# Designing a minibinder against a STAS domain-containing protein

Target, a STAS domain-containing protein: MVTKKISNDEAFTIERHGDVTVITATPALEKLSFRLEEQAADLILEPIRRQDAPLIVFDLSRVNYFGSMFLALLIRTWKLATASGGSMAISGVTARTRELLRVTSLDIVWPIYDTRSEAVAALELD

Starting binder: DRERRRLIEFIRDLFKPFFSFYKENKERILKLIRYSSNRREILRFVVIVFVIFVLYIPDDDDDDDDVDEIFYNFKRLVDKLLRVFFDNN

A model of the two together, with the target as the first chain:
Amino acid sequence: MVTKKISNDEAFTIERHGDVTVITATPALEKLSFRLEEQAADLILEPIRRQDAPLIVFDLSRVNYFGSMFLALLIRTWKLATASGGSMAISGVTARTRELLRVTSLDIVWPIYDTRSEAVAALELD
Amino acid sequence: DRERRRLIEFIRDLFKPFFSFYKENKERILKLIRYSSNRREILRFVVIVFVIFVLYIPDDDDDDDDVDEIFYNFKRLVDKLLRVFFDNN
Repeated sequence: MVTKKISNDEAFTIERHGDVTVITATPALEKLSFRLEEQAADLILEPIRRQDAPLIVFDLSRVNYFGSMFLALLIRTWKLATASGGSMAISGVTARTRELLRVTSLDIVWPIYDTRSEAVAALELD
Repeated sequence: DRERRRLIEFIRDLFKPFFSFYKENKERILKLIRYSSNRREILRFVVIVFVIFVLYIPDDDDDDDDVDEIFYNFKRLVDKLLRVFFDNN
């Protein structure tokens, strides 16, 4: 198992589960300054740019709320993954986060799974 | 990349005046949205436009200060609207 830890543990972690990359966000990601926000986004996006047909799970189990920074990151990650022939899913949403996705209709855009294991299994079957 | 430059110019011409107007009237606009019976639909529409904006701006070549400023202001607007929603839930 190869786990690459990029940036501060307080903001996010990146793990490989077979062919699937699991990005786990924490509430600290929303506290970053705008300069550091872009640096953090590059750390997440750069490895994906180098992959053919990347399979991404965004795990939101550690957040109970997210703002525009998370939203932009989800969209940019999705854009990059799909442009390369890959896909993205979300796992571990809380009731509040699920409601946010539902109200904005983003729950139609991204498949949502209860656990990261379910999301990883689903993407690997593709 | 004539299409990319035309898209950037379209984005700038469309959104720069909008955010100038929004900044001058921010408190009034947010108040109208907060008490609107359609605030959920407004949030959804703004998020859809935000998604489209993010999908179409270039990630790798962001030398255009106007587009960067628009993106920053757009994120701030989305944050304000999300707060209006969460304050009511």

Nothing was tested at the bench, so all structures and binding effects described here are computed predictions.

## 1. Binder Val51 and Asp79

The first trial put isoleucine in place of Val51, which rested on target Ile75 from the binder's second helix, and proline in place of Asp79, which hydrogen-bonded to target Ser68 from the third. Predicted affinity decreased sharply, and no reliable binding mode emerged. Proline cannot supply those hydrogen bonds and distorts helices, making it the likelier cause.

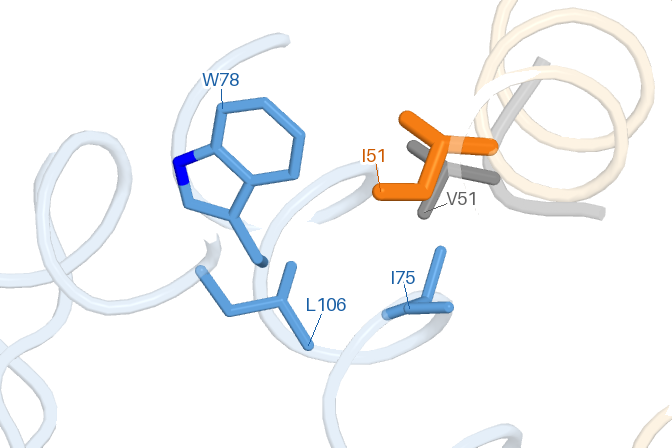
Binder position 51 is shown with the old valine in gray and the new isoleucine in orange, near target Ile75, Trp78 and Leu106 in blue. Here and below, any dashes link polar atoms that lie close in one sampled model; some don't hold up in repeat predictions, and the text doesn't count them.

## 2. Binder Leu55, Tyr72 and Phe86

Aspartate went in place of Leu55, phenylalanine in place of Tyr72 and glutamate in place of Phe86. The old residues touched, respectively, the target's Ile75, Trp78 and Lys79; its Phe34; and its Leu100. The result was a large decrease in predicted affinity. Asp55 and Glu86 formed salt bridges with target Lys79 and Arg96, but the Ile75, Trp78, Phe34 and Leu100 contacts disappeared. Charge pairing apparently could not repay the lost hydrophobic packing.

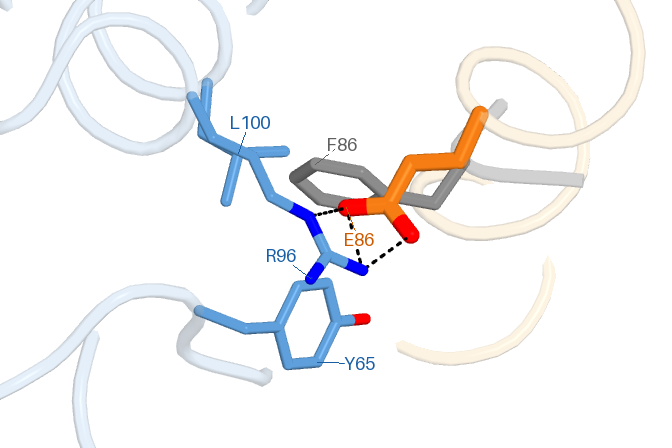
Glutamate in place of binder Phe86 is shown with target Tyr65, Arg96 and Leu100.

## 3. Binder Phe50, Asp59 and Phe86

This trial placed glycine at Phe50, tryptophan at Asp59 and asparagine at Phe86. Phe50 lay against target Leu71, Ala72 and Ile75, the loop residue Asp59 paired with target Arg76 and Lys79, and Phe86 met target Leu100. Predicted affinity decreased steeply, and the binder could not be placed with confidence. Removing both rings and an acid probably stripped away too much of the interface.

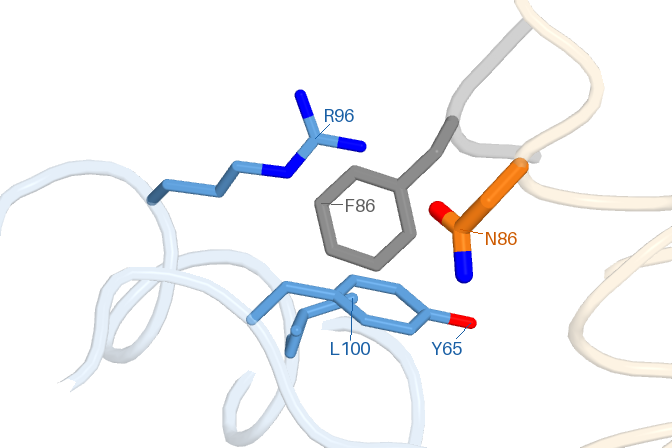
Asparagine in place of binder Phe86 appears beside target Tyr65, Arg96 and Leu100.

## 4. Binder Leu43 and Pro58

Alanine was tried in place of Leu43, which grazed target Val103 and Thr104, and tyrosine in place of Pro58, a loop residue with no lasting target contact. Predicted affinity increased, and this design became the running best. Ala43 made no steady contact, whereas Tyr58 leaned on target Arg76 and hydrogen-bonded through the backbone to target Lys79. Aromatic rings pair well with arginine, so Tyr58 plausibly contributed, though it was not tested alone.

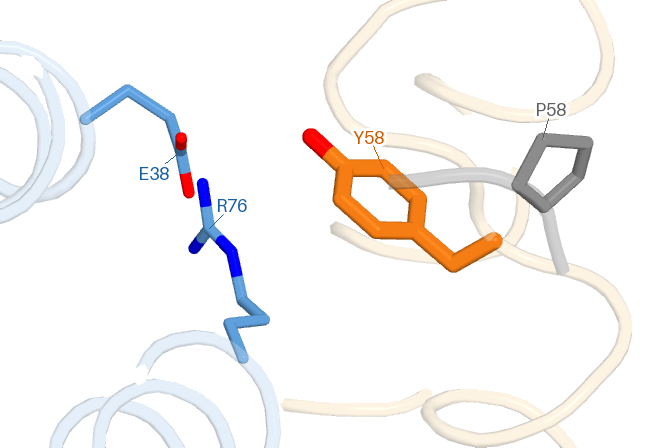
Tyrosine in place of binder Pro58 is shown near target Glu38 and Arg76, with the old binder laid onto the new pose.

## 5. Binder Asp60 and Phe86

Proline went in place of Asp60, which formed salt bridges with target Arg49 and Arg76, and methionine in place of Phe86, now nestled among target Tyr65, Arg96, Glu99 and Leu100. This pair decreased predicted affinity. Pro60 only brushed the target, and Met86 kept the ring's partners except Glu99. Losing an acid beside the arginines may have been costly.

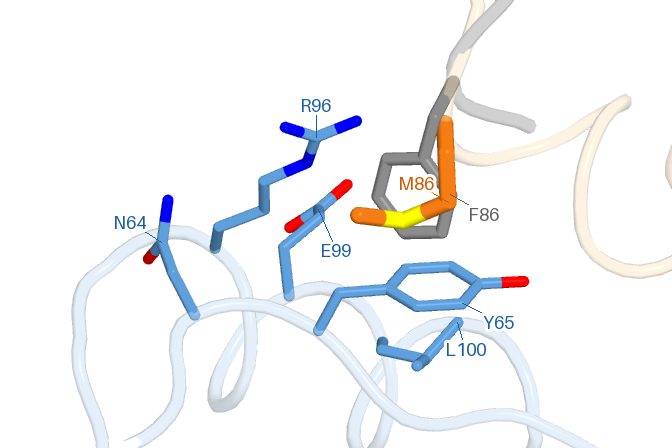
Methionine in place of binder Phe86 is drawn with target Tyr65, Arg96, Glu99 and Leu100.

## 6. Binder Asp60 and Phe86

The same positions, with the same original contacts, received tyrosine in place of Asp60 and histidine in place of Phe86. Predicted affinity decreased greatly. Tyr60 found no steady partner, and His86 retained only target Tyr65 and Arg96. The salt bridges were again missing, and the smaller, more polar ring may have covered its site less well.

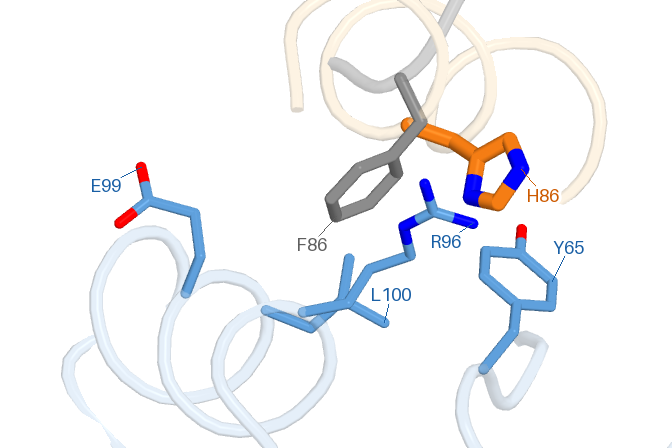
Histidine in place of binder Phe86 is shown among target Tyr65, Arg96, Glu99 and Leu100.

## 7. Binder Val54 and Arg76

Alanine was put in place of Val54, which sat against target Ala72, Ile75 and Arg76. Histidine went in place of the binder's own Arg76, which touched target Phe34 and paired with target Glu37. A large decrease in predicted affinity followed. Ala54 kept only Ile75 and a backbone bond to target Lys79, while His76 lost its hold. Both side chains were probably too short, and histidine is mostly uncharged.

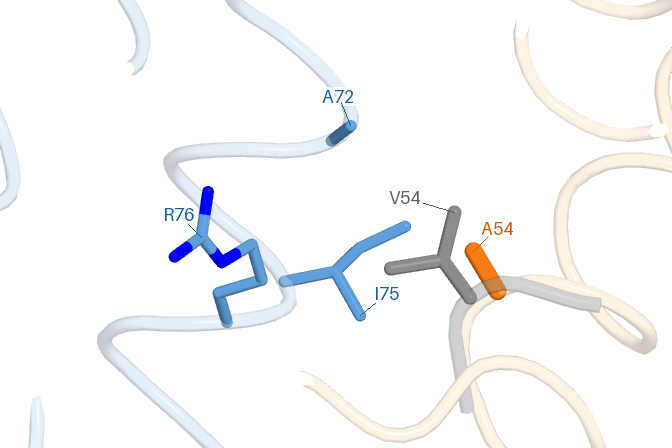
Alanine in place of binder Val54 faces target Ala72, Ile75 and Arg76.

## 8. Binder Ile48, Phe71 and Phe85

The replacements were leucine in place of Ile48, threonine in place of Phe71 and alanine in place of Phe85. Ile48 skimmed target Val103, Phe71 covered target Ala72, and Phe85 rested on Val103. Together they decreased predicted affinity. None of the new residues touched the target consistently, suggesting that small side chains could not span the gaps the rings had filled.

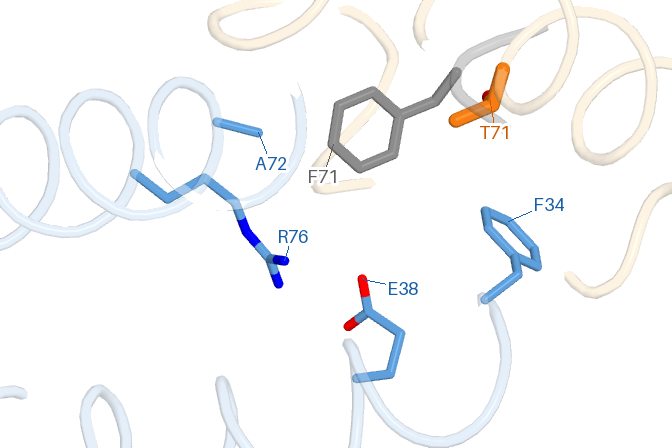
Threonine in place of binder Phe71 is shown with target Phe34, Glu38, Ala72 and Arg76.

## 9. Binder Tyr58, Val78 and Leu82

Glutamate went in place of Tyr58, serine in place of Val78 and lysine in place of Leu82, residues that lay against target Arg76, Ser68 and Gly67, respectively. Predicted affinity decreased sharply, leaving no dependable model of the complex. Polar groups are costly to bury, which may explain a poor fit against the target's loop and helix around Gly67.

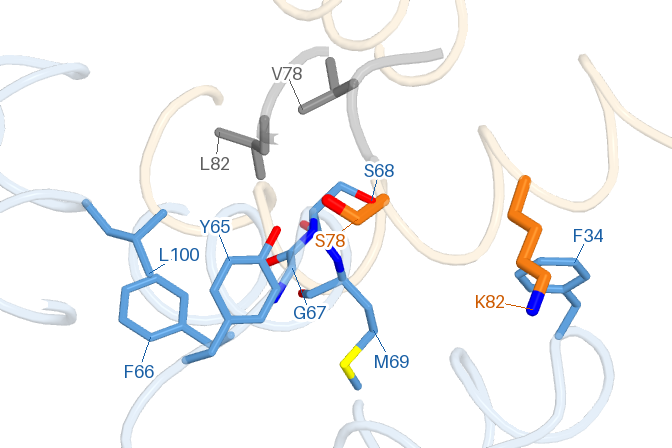
Lysine in place of binder Leu82 and serine in place of Val78 are laid onto the earlier design's pose near target Tyr65, Gly67 and Ser68.

## 10. Binder Ile48 and Arg76

This trial used proline in place of Ile48, at the fringe of target Val103, and glutamine in place of binder Arg76, the partner of target Phe34 and Glu37. The decrease in predicted affinity was large. Pro48 just reached target Thr104, and Gln76 made no stable contact. A disturbed second helix and the missing salt bridge could each have contributed.

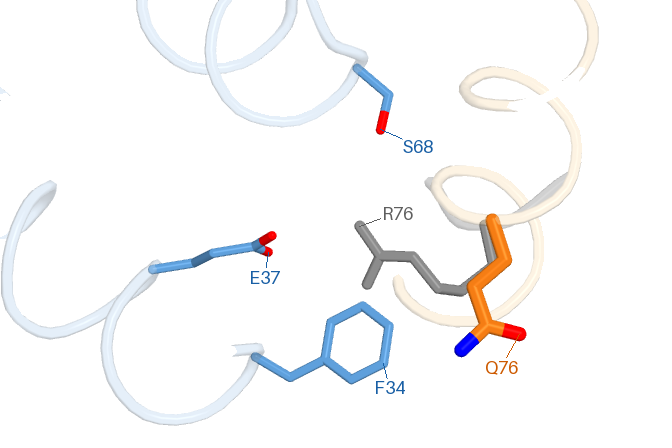
Glutamine in place of binder Arg76 appears with target Phe34, Glu37 and Ser68.

## 11. Binder Arg12, Arg44 and Phe85

Lysine went in place of both Arg12 and Arg44, and tyrosine in place of Phe85. Arg12, in the first helix, had no steady target contact; Arg44 hydrogen-bonded to target Ser105 and the Val103 backbone; Phe85 touched Val103. Predicted affinity increased, and all three replacements joined the running best. Lys12 stayed clear of the target, Lys44 settled against Val103, and Tyr85 lay against target Glu99 and hydrogen-bonded to it. The added hydroxyl plausibly helped, although its share could not be separated.

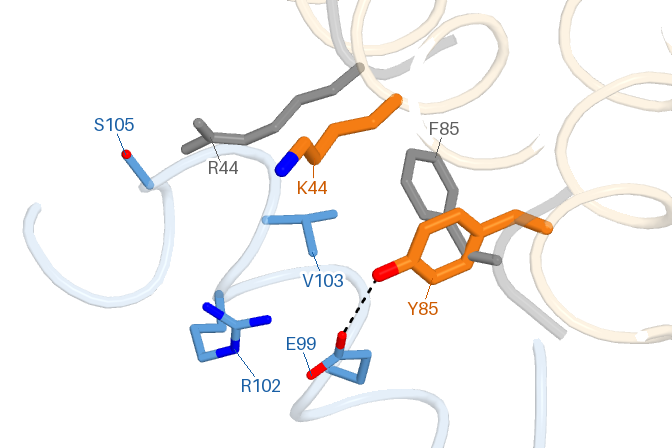
Lysine in place of binder Arg44 and tyrosine in place of Phe85 are shown with target Glu99, Val103 and Ser105.

## 12. Binder Asp60 and Phe71

Methionine was tried in place of Asp60, still paired with target Arg76, and tyrosine in place of Phe71, which covered target Ala72. Predicted affinity decreased. Tyr71 kept Ala72 and added a hydrogen bond to target Glu37, but Met60 made only glancing contacts. The new bond seemingly did not offset the lost salt bridge and the backbone bonds to target Lys79 that vanished from binder Val54 and Tyr58.

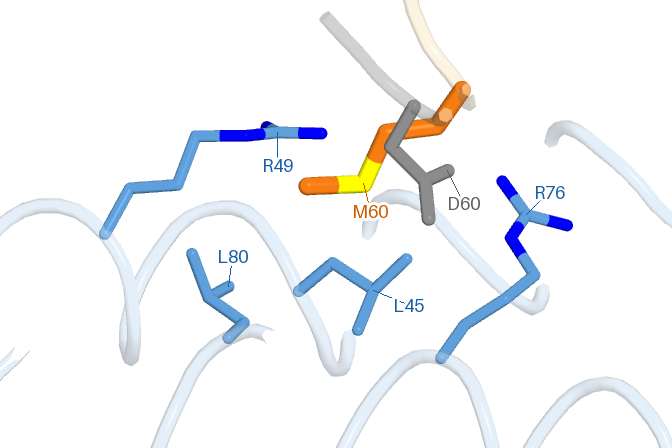
Methionine in place of binder Asp60 is drawn near target Leu45, Arg49 and Arg76.

## 13. Binder Leu55 and Phe86

Threonine went in place of Leu55, which pressed against target Ile75 and Trp78, and tyrosine in place of Phe86, which met target Tyr65, Arg96 and Glu99. The combination brought a decrease in predicted affinity. Thr55 kept only its backbone bond to target Lys79. Tyr86 gained a hydrogen bond to the target Phe66 backbone, but binder Tyr85 lost its bond to Glu99. As in trial 2, a shorter, polar residue at 55 probably left hydrophobic surface uncovered.

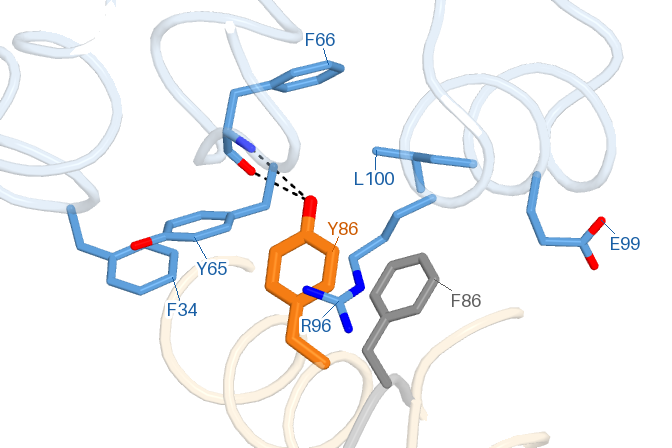
Tyrosine in place of binder Phe86 is shown with target Tyr65, Phe66, Arg96 and Glu99.

## 14. Binder Val54 and Phe71

Tyrosine was put in place of Val54, which touched target Ala72 and Ile75, and tryptophan in place of Phe71, also on Ala72. Predicted affinity decreased by a wide margin. Tyr54 additionally reached target Arg76, but Trp71 had no steady contact, and binder Phe50 lost target Ser68 and Ala72. The extra bulk may have crowded this patch.

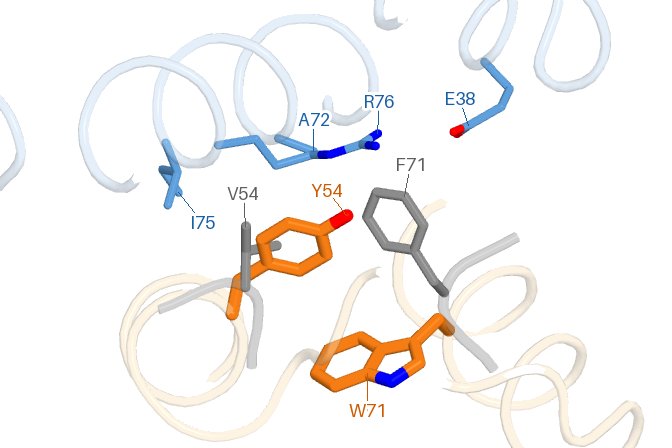
Tyrosine in place of binder Val54 and tryptophan in place of Phe71 appear with target Ala72, Ile75 and Arg76.

## 15. Binder Ile48 and Arg83

Valine went in place of Ile48, which grazed target Val103 and Thr104, and tyrosine in place of Arg83, which grazed target Tyr65. Predicted affinity was essentially unchanged, and neither replacement was kept. The new residues made the same faint contacts, consistent with positions on the rim of the interface.

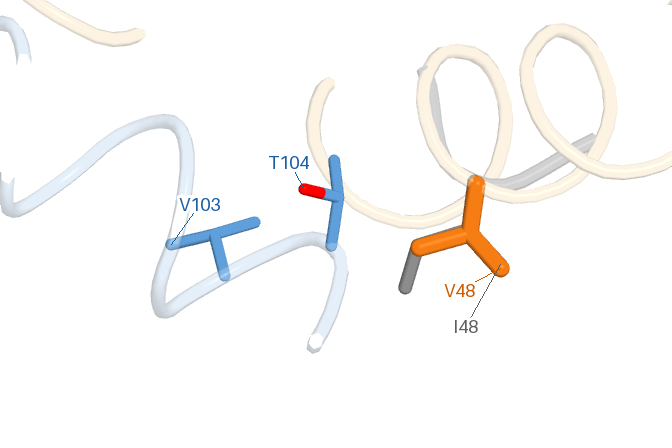
Valine in place of binder Ile48 is shown beside target Val103 and Thr104.

## 16. Binder Phe71 and Leu82

This trial paired leucine in place of Phe71, over target Ala72, with glutamate in place of Leu82, which lay on target Tyr65 and Gly67. Predicted affinity decreased steeply, and no credible binding mode was found. With the lysine of trial 9, this suggested that position 82 tolerates neither charge, though other replacements accompanied both.

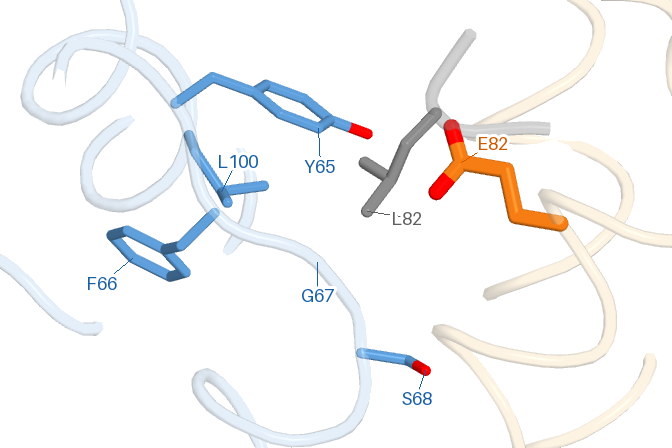
Glutamate in place of binder Leu82 is laid onto the earlier design's pose near target Tyr65, Gly67 and Leu100.

## 17. Binder Val78 and Phe86

Leucine went in place of Val78, against target Ser68, and histidine in place of Phe86, against target Tyr65, Arg96 and Glu99. There was a large decrease in predicted affinity. Leu78 still touched Ser68, while His86 held only Arg96. Histidine again seemed a poor stand-in for phenylalanine, and binder Lys75 also lost its salt bridge to target Glu38.

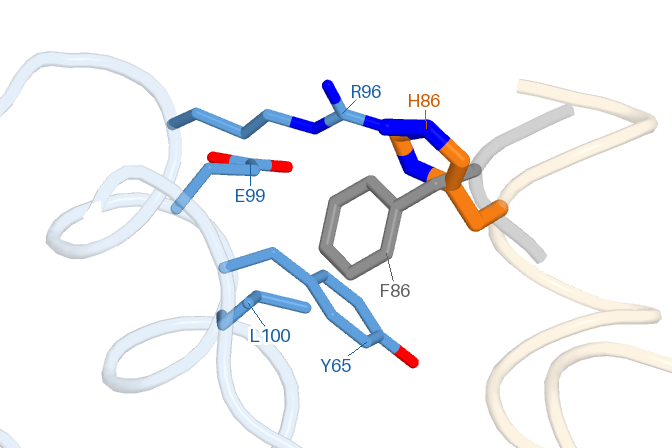
Histidine in place of binder Phe86 is drawn with target Tyr65, Arg96, Glu99 and Leu100.

## 18. Binder Tyr58, Val78 and Phe86

Histidine was tried in place of Tyr58, asparagine in place of Val78 and leucine in place of Phe86. The old residues touched, respectively, the target's Arg76 and Lys79; its Ser68; and its Tyr65, Arg96 and Glu99. Predicted affinity decreased greatly. His58 and Asn78 kept the same partners, Leu86 traded Arg96 and Glu99 for target Leu100, and binder Leu82 slipped off Tyr65. These modest shifts did not fully explain so large a loss.

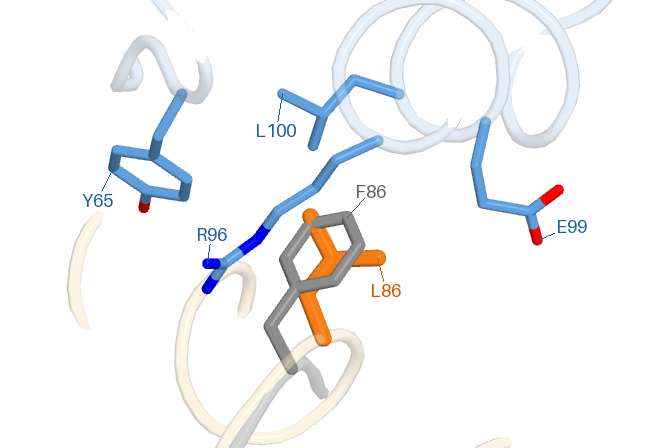
Leucine in place of binder Phe86 is shown with target Tyr65, Arg96, Glu99 and Leu100.

## The best design

The design from trial 11 was best overall, carrying Lys12, Ala43, Lys44, Tyr58 and Tyr85. Its predicted affinity was far above that of the starting binder, and its interface was modelled with confidence.

Final binder: DRERRRLIEFIKDLFKPFFSFYKENKERILKLIRYSSNRREIAKFVVIVFVIFVLYIYDDDDDDDDVDEIFYNFKRLVDKLLRVYFDNN

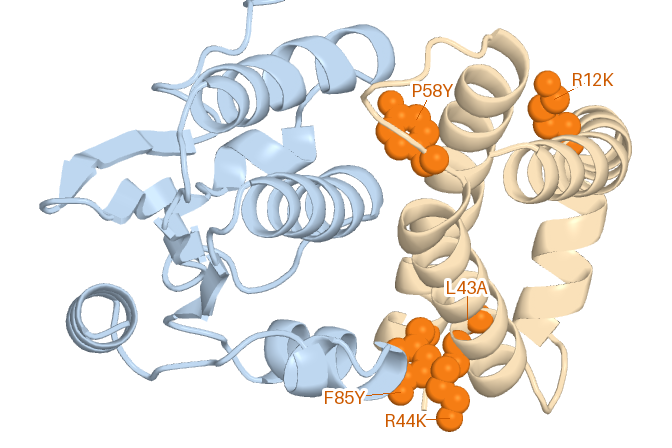
The final complex shows the target in pale blue and the binder in pale orange, with side chains that differ from the start as orange spheres.

## What the target wants from a binder

Every trial combined replacements, so preferences at single positions remain inferences. The predictions favor a hydrophobic center, with binder Phe50, Val51, Val54, Leu55 and Phe71 covering target Leu71, Ala72, Ile75, Trp78 and Leu106. They also favor nonpolar Val78 and Leu82 against the target's Tyr65, Gly67 and Ser68, with Phe86 beside Tyr65 and Arg96. Size appears to matter, since both shrinking and enlarging position 54 accompanied large losses.

Around this center, the predictions favor tyrosine at binder position 58 against target Arg76 and at 85 against target Glu99. They also favor complementary polar groups: binder Asp60 and Asp61 facing target Arg76 and Arg49, binder Lys75 and Arg76 near target Glu37, and binder Asp79 bonding to target Ser68.

The changes to avoid, by these predictions, are proline in the binding helices, charged or polar residues at binder positions 55, 78 and 82, loss of the charge at 60 or 76, and replacement of Phe71 or Phe86. A new hydrogen bond or salt bridge did not rescue designs that gave up established contacts.